# Side-chain choices in a nanobody against a DUF4242 protein

The target was a bacterial DUF4242 domain-containing protein.

Target sequence: MSYFVVQRDLPGITPDQLTGAGLRAKTCAAEMSQEGQPLRWLRSYFLPEKEQTHCYFEGPNIEAVKELNQRAQIPFSSIFEVQELTPEVV

Starting nanobody sequence: QLQLVESGGGLVQAGGSLRLSCTASGSIVFMGWFRQGPGKEREFVAYIMWSTGSTYYADSVKGRFTISRDNAKNTLYLQMNSLKSEDTAVYYCAADEERGGLGRLVWGKGTRVTVSS

Predicted starting complex, target first:
Amino acid sequence: MSYFVVQRDLPGITPDQLTGAGLRAKTCAAEMSQEGQPLRWLRSYFLPEKEQTHCYFEGPNIEAVKELNQRAQIPFSSIFEVQELTPEVV
Amino acid sequence: QLQLVESGGGLVQAGGSLRLSCTASGSIVFMGWFRQGPGKEREFVAYIMWSTGSTYYADSVKGRFTISRDNAKNTLYLQMNSLKSEDTAVYYCAADEERGGLGRLVWGKGTRVTVSS
């Protein structure tokens, strides 16, 4: 299991669209987990001045994260693997 | 434009059951239920992916509520069992209609559920 960040450029996105996208992500992550591809949406940060989201997932590989976004029909500009760094482990 | 019509709300005793329905007039990608209790903000209840039937539930209703759909009737259901007074709310149907790119939630008018002790 690895951590991934999905970056999205979402010009003009509204709160209803953000809510809908979040619900799509939750539903598709549950579906994929039942299929044997365990995915968890950990958190997202919406950057209002940039009109971007940075969405963090835990999953088996980058291909699973791409598949989640395709099923959920949520646009993204990039996906890359990250490592979690917390005050407790530094 | 997608239209949603809820039904099935009413007064029910604690521990009882109730089934809500919501009929949609157009194409749906995802559909679900939200609720708003007295003096509270609207909160998520359950969601379903229309094509596959995959579901997601709020923790507060897991094991008690079941969301389902009937593709032929374009209708969403919420079976509510083991009802508690804290389930008292106006229940709203919401749908994520299929349009190019990321769509918007469309909301129904709501149906009132009152759980009495």

All structures and binding changes described here are computational predictions, not laboratory observations.

## The binder's loops and framework along the target helix

The first candidate carried Val29Asn and Leu102Gln, and its affinity was predicted to fall far below that of its parent, the starting nanobody. The binder's Val29 had only grazed target Gln73, while its Leu102 had rested lightly against target Ile13, Gln17, Ala21, Arg24 and Gln73. Both mutations exchanged hydrocarbon for a polar amide. The candidate could not be placed reliably on the target, and the loss could not be assigned to either mutation alone.

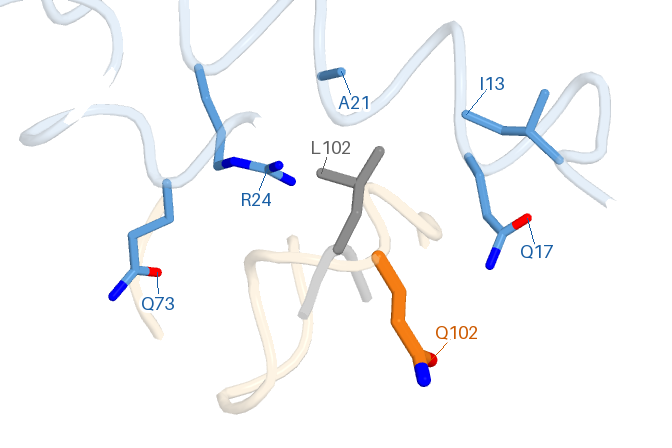
Leu102Gln near target Ile13, Gln17, Ala21, Arg24 and Gln73, with the old side chain in gray, the new one in orange and target residues in blue. Each close-up shows one of several predicted models, with close polar atoms joined by dashes; the text counts only contacts that most of the models share.

For Tyr47Arg, the prediction was looser binding than the parent's. Tyr47, in the nanobody framework, had joined its neighbors Phe34 and Phe44 in covering Leu23 on a target helix. No dependable complex emerged with arginine, but a flexible, charged side chain was probably a poorer partner for leucine than an aromatic ring.

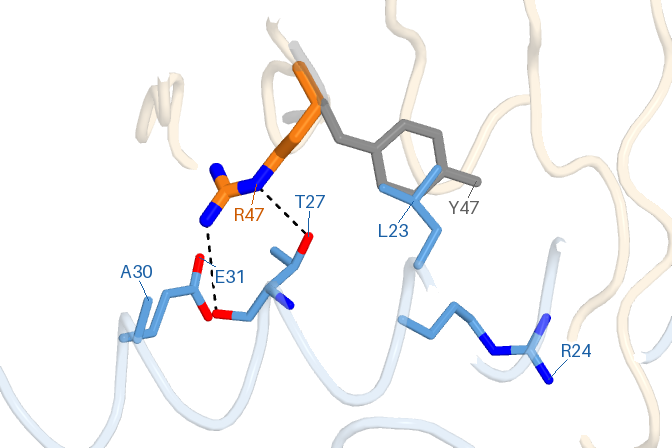
Tyr47Arg with target Leu23, Arg24, Thr27, Ala30 and Glu31.

Leu102Asn alone was expected to weaken binding greatly. The leucine's contacts in the parent had been slight, yet without it the model found no convincing binding position. Asparagine is similar in size but polar, which suggested that this loop position needed nonpolar character more than its light contacts implied.

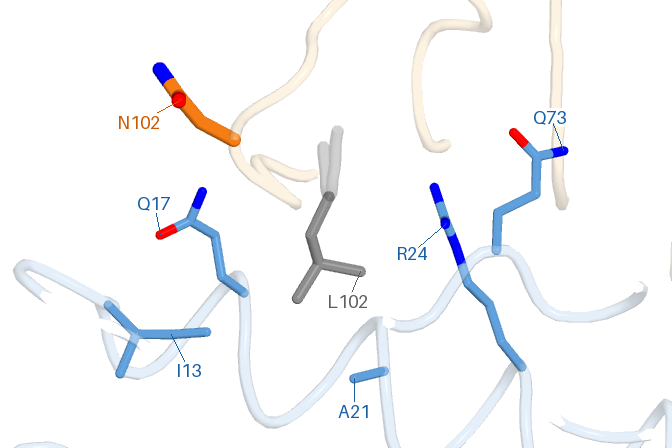
Leu102Asn, superimposed on the parent's pose, with target Ile13, Gln17, Ala21, Arg24 and Gln73.

Modeling suggested that Leu105Val loosened binding relative to the parent. The binder's Leu105 had lain against target Thr19 and Gly20, where glycine's lack of a side chain leaves the helix surface exposed. The valine's placement was uncertain, but being one carbon shorter, it may have failed to reach that surface.

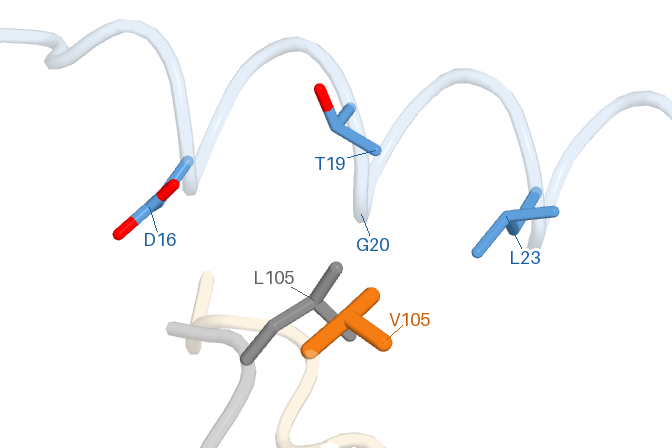
Leu105Val beside target Asp16, Thr19, Gly20 and Leu23.

With Leu105Ser at the same position, predicted affinity fell steeply. Serine offers even less surface than valine to replace the leucine's packing against target Thr19 and Gly20. Although this complex was also unresolved, the order of leucine, valine and serine suggested that the site needed a side chain of some bulk.

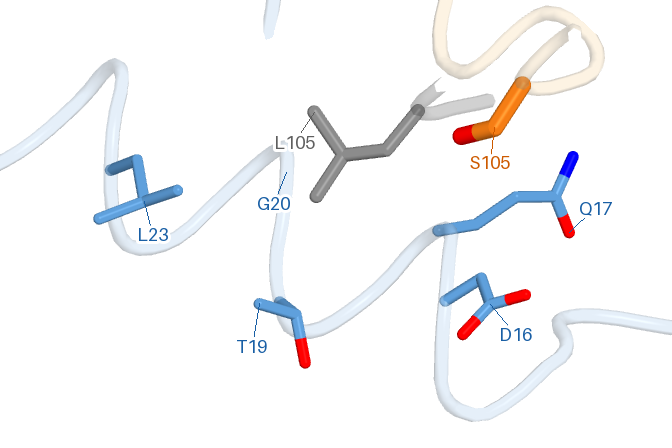
Leu105Ser beside target Asp16, Gln17, Thr19, Gly20 and Leu23.

As for Met49Glu combined with Arg104Phe, the candidate was computed to bind far more loosely. In the parent, Met49 had touched target Cys28, and Arg104 had leaned on target Gln17. The new contacts could not be established. A glutamate near the target's Glu31 might have been repelled, although the phenylalanine could also have contributed.

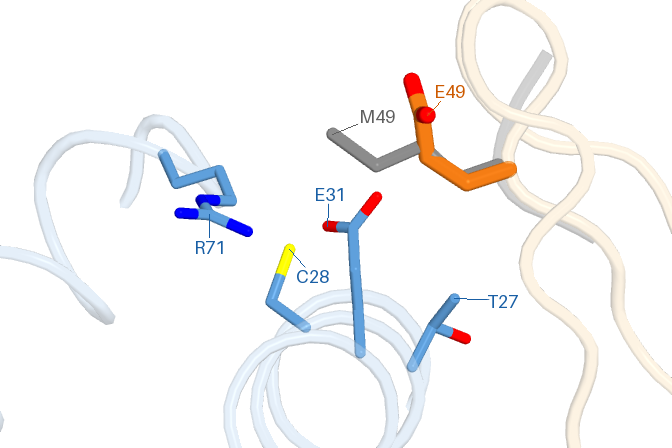
Met49Glu with target Thr27, Cys28, Glu31 and Arg71.

The expectation for Phe30Ile with Tyr47Arg was much weaker binding. The pair removed the ring that had covered target Arg24, Thr27 and Cys28 as well as the tyrosine on target Leu23, and left no trustworthy arrangement of the two proteins. Because Tyr47Arg alone had cost less, the binder's Phe30 appeared to supply packing that isoleucine could not.

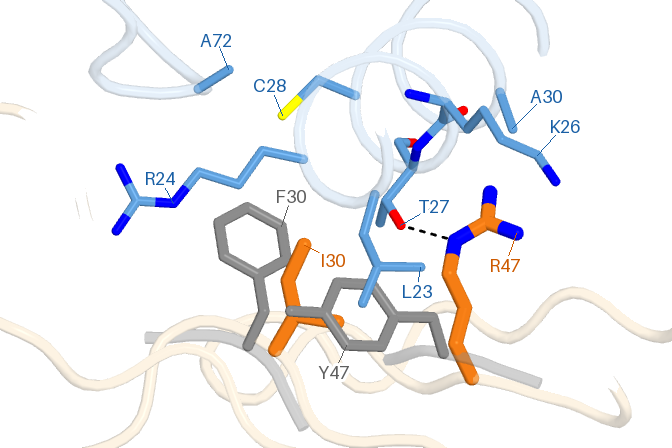
Phe30Ile and Tyr47Arg with target residues including Leu23, Arg24, Thr27 and Cys28.

The model indicated that Trp50Ser with Leu105Arg loosened binding sharply. The binder's Trp50 had made no lasting contact with the target, though it may have supported its own loop. Arginine introduced a charge where leucine had met target Thr19 and Gly20. With paired mutations and no reliable structure, these explanations could not be separated.

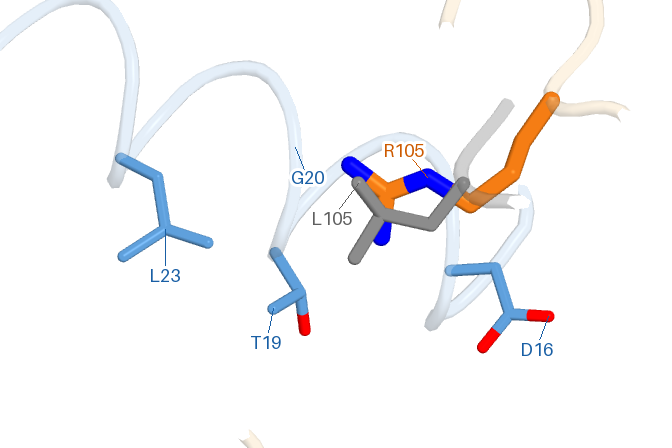
Leu105Arg near target Asp16, Thr19, Gly20 and Leu23.

When the binder carried Arg104Ser, its predicted affinity fell. The long arginine had rested against target Gln17, and serine was plausibly too short to do so, although the model did not settle on a complex. The starting nanobody remained the parent.

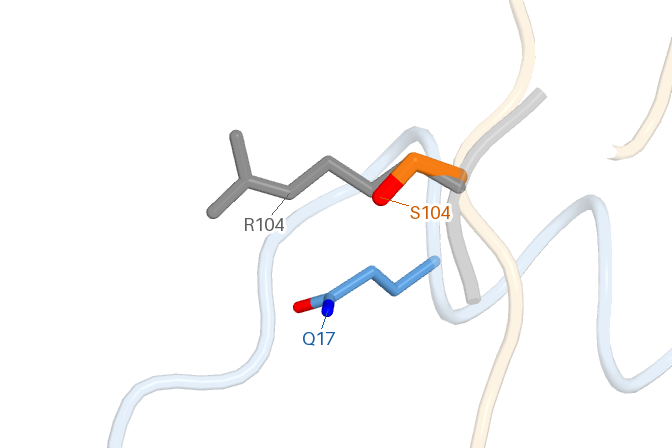
Arg104Ser next to target Gln17.

## Around the target's Glu31, Leu23 and Gln17

In the case of Met49Arg, the prediction was much tighter binding. Methionine had packed against target Cys28, whereas arginine formed a salt bridge with target Glu31 and lay against target Arg71. This brought like charges close together, but the salt bridge apparently outweighed the repulsion, a reading consistent with the poor showing of the candidate containing Met49Glu. Elsewhere, the binder's Leu102 gained packing against target Ile13 and a backbone hydrogen bond to target Arg24. This candidate became the parent.

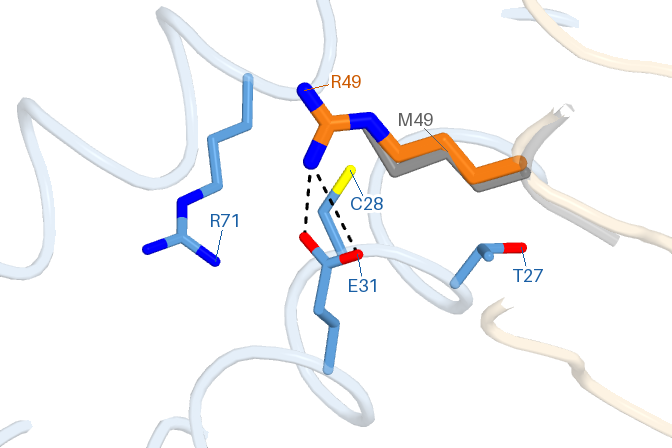
Met49Arg with target Thr27, Cys28, Glu31 and Arg71.

Tyr47Ile was expected to weaken binding relative to this new parent. Isoleucine still touched target Leu23, but the contacts of a separate binder loop changed. There, Leu102 traded target Gln17 for Ala21, and the backbone hydrogen bonds from binder Leu102 and Gly103 to target Arg24 and Gln17, respectively, disappeared. Together with Tyr47Arg, this suggested that the broad ring helped seat the binder in a way that hydrophobicity alone did not.

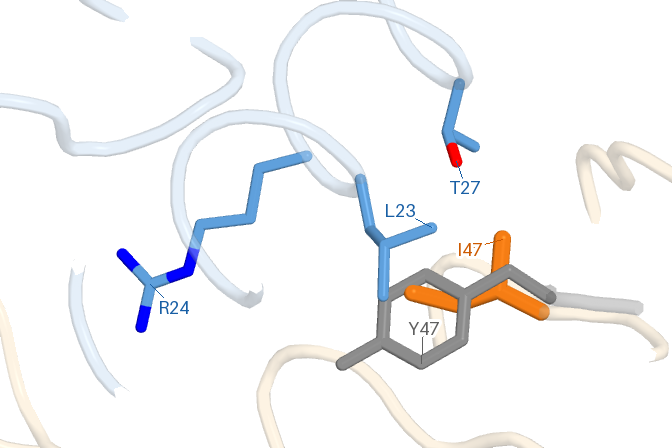
Tyr47Ile with target Leu23, Arg24 and Thr27.

The modeled complex suggested that Val29Gly with Arg104Lys left binding about the same. Glycine gave up the valine's faint contact with target Gln73, while lysine, also long and positive, brushed target Gln17 as arginine had. The binder's Arg49 gained packing against target Cys28 and a hydrogen bond to the backbone of target Arg71. These gains may have offset the loss of binder Asp96's packing against target Arg24 and of the backbone hydrogen bonds from binder Leu102 and Gly103. Neither mutation was kept.

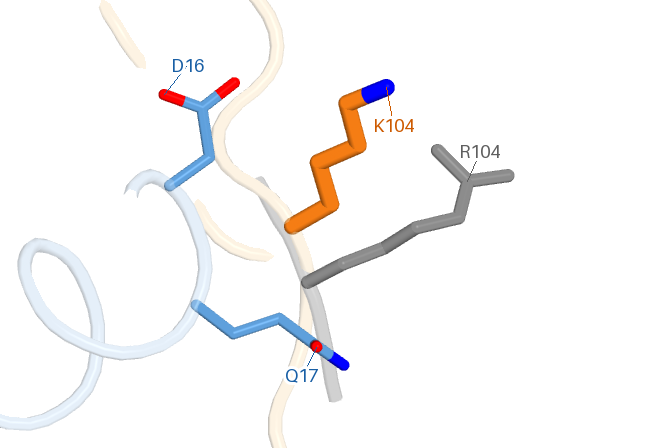
Arg104Lys near target Asp16 and Gln17.

## The surface around the target's Thr27

With Tyr56Glu in the binder, computed affinity dropped greatly. Tyrosine had spanned target Lys26 and Thr27, whereas glutamate touched only the lysine, and the backbone hydrogen bonds from binder Leu102 and Gly103 were again lost. An acid beside a lysine might look attractive, but no salt bridge appeared. The ring's broad packing surface probably mattered more here than an opposite charge.

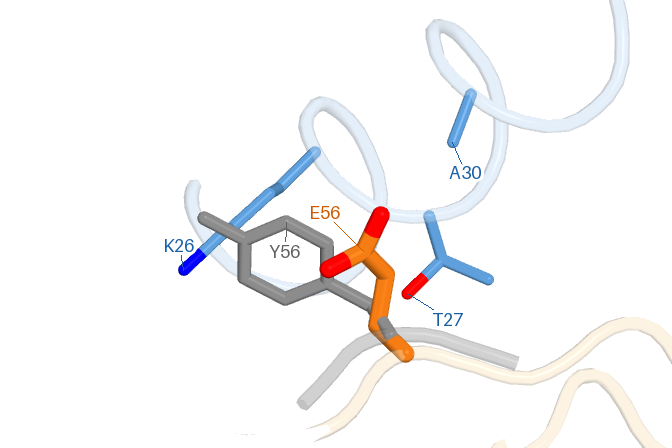
Tyr56Glu with target Lys26, Thr27 and Ala30.

For Val29Glu with Phe30Asn, far looser binding was predicted. Neither new side chain kept a steady hold on the target, so the phenylalanine's packing across target Arg24, Thr27 and Cys28 vanished. Packing was also lost between binder Thr52 and target Glu31, and between binder Tyr56 and target Thr27. Removal of the ring seemed the likelier cause, given how little the valine had touched, but it was not tested separately.

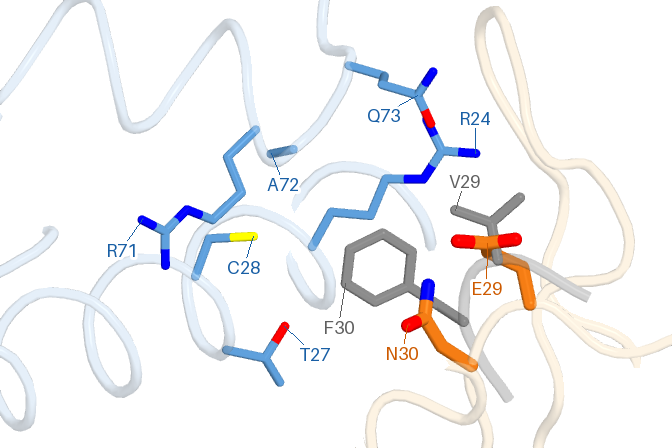
Phe30Asn and Val29Glu with target Arg24, Thr27, Cys28, Arg71, Ala72 and Gln73.

## From the target's Asp16 across to Arg71 and Gln73

Met31Ala with Leu105His was expected to strengthen binding. Binder position 31 made no steady target contact before or after, while histidine packed against target Asp16 instead of Thr19 and Gly20. Its ring preserved bulk, and its polarity may have suited the acidic neighbor. The binder's Val29 and Phe30 gained packing against target Gln73 and Ala72, respectively, although its Leu102 lost target Leu10 and Gln17. The smaller alanine might have let the adjacent loop settle differently, so neither mutation could take sole credit. Both were carried forward into the new parent.

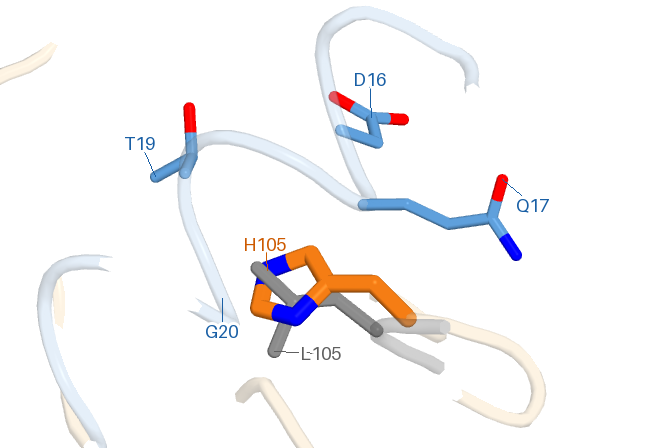
Leu105His with target Asp16, Gln17, Thr19 and Gly20.

According to the modeled complex, Tyr56Phe with Gly103Glu made little difference to binding. Phenylalanine retained the packing against target Lys26 and Thr27, suggesting that the tyrosine's ring mattered more than its hydroxyl. Glutamate replaced the glycine's backbone hydrogen bond to target Gln17 with packing against target Arg24 and a hydrogen bond to target Gln73. Binder Leu102 exchanged target Ile74 for Leu10 and bonded through its backbone to target Gln17, while binder His105 reached target Gly20. The new contacts brought no clear advantage, and the parent was retained.

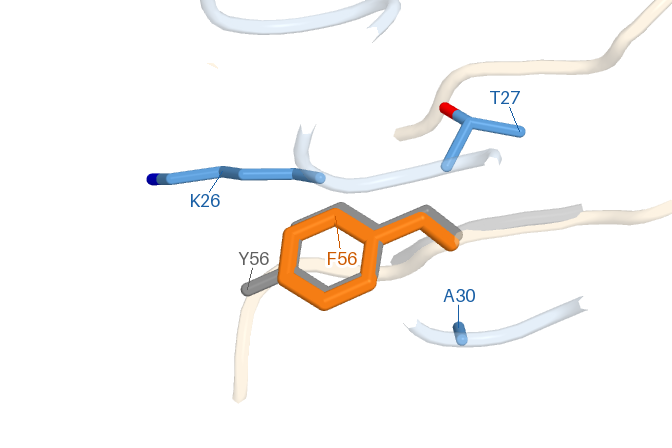
Tyr56Phe with target Lys26, Thr27 and Ala30.

When the binder carried Phe30Tyr and the reversion His105Leu, its predicted affinity fell. Tyrosine still covered target Arg24, Thr27 and Cys28 and added a hydrogen bond to the backbone of target Arg71. However, it lost target Ala72, and binder Val29 no longer packed against target Gln73. The restored leucine touched target Asp16, Thr19 and Gly20, and binder Leu102 regained target Leu10 and Gln17. These mixed changes did not clearly explain the decline or identify the mutation responsible.

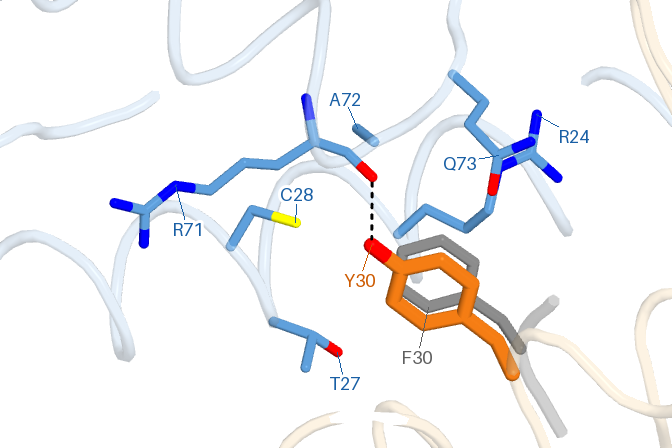
Phe30Tyr with target Arg24, Thr27, Cys28, Arg71, Ala72 and Gln73.

As for Arg49His with Tyr56Glu, binding was computed to be much looser than the parent's. Histidine made a hydrogen bond to target Glu31 in place of the salt bridge and no longer packed against target Arg71, while binder Val29 lost its packing against target Gln73. Glutamate retained contact with target Lys26 and Thr27. Since Tyr56Glu alone had been very costly in an earlier parent, the histidine's share remained unknown.

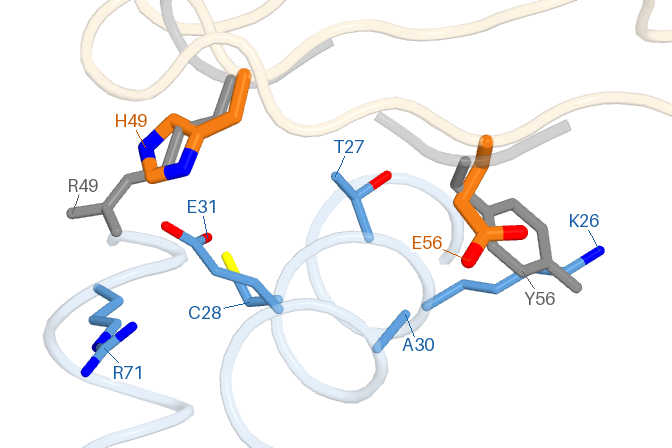
Arg49His and Tyr56Glu with target residues including Lys26, Thr27, Glu31 and Arg71.

## The interface as a whole

The best design carried Met31Ala, Met49Arg and Leu105His, and was predicted to bind far more tightly than the starting nanobody, through an interface modeled with confidence.

Final sequence: QLQLVESGGGLVQAGGSLRLSCTASGSIVFAGWFRQGPGKEREFVAYIRWSTGSTYYADSVKGRFTISRDNAKNTLYLQMNSLKSEDTAVYYCAADEERGGLGRHVWGKGTRVTVSS

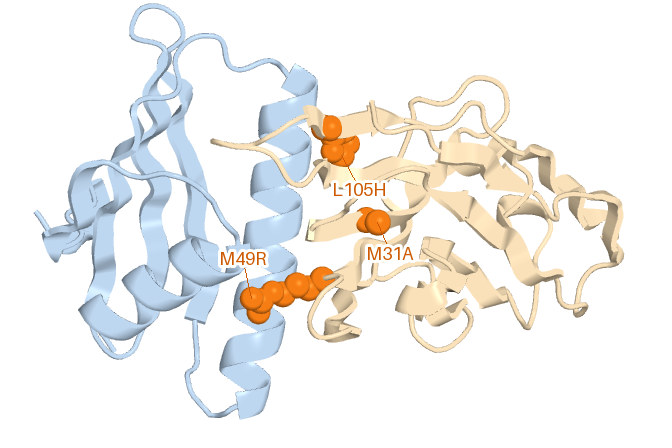
The whole final complex, with the target in pale blue, the binder in pale orange and the side chains changed by Met31Ala, Met49Arg and Leu105His as orange spheres.

The predictions favored aromatic side chains along the target helix. The binder's Phe30 covered target Arg24, Thr27 and Cys28 and reached Ala72, its Phe34, Phe44 and Tyr47 gathered around target Leu23, and its Tyr56 lay across target Lys26 and Thr27, where phenylalanine also appeared acceptable. Around this packing, they favored complementary charges. Arginine at binder position 49 gave the clearest single gain and paired with target Glu31, which also accepted hydrogen bonds from binder Thr52 and Ser54. Binder Asp96, never varied, paired with target Arg24.

In the long binder loop, the predictions favored a nonpolar leucine at 102, against target Ile13, Ile74 and Pro75, and a long, positive side chain at 104. Binder position 105 appeared to need bulk, and fared best as histidine in combination with Ala31, joining binder Trp107 at target Asp16. The changes to avoid, on this evidence, were removing the rings at binder positions 30, 47 and 56, placing a polar amide at 102, using small side chains at 104 or 105, and introducing an acid at 56 or, less certainly, at 49.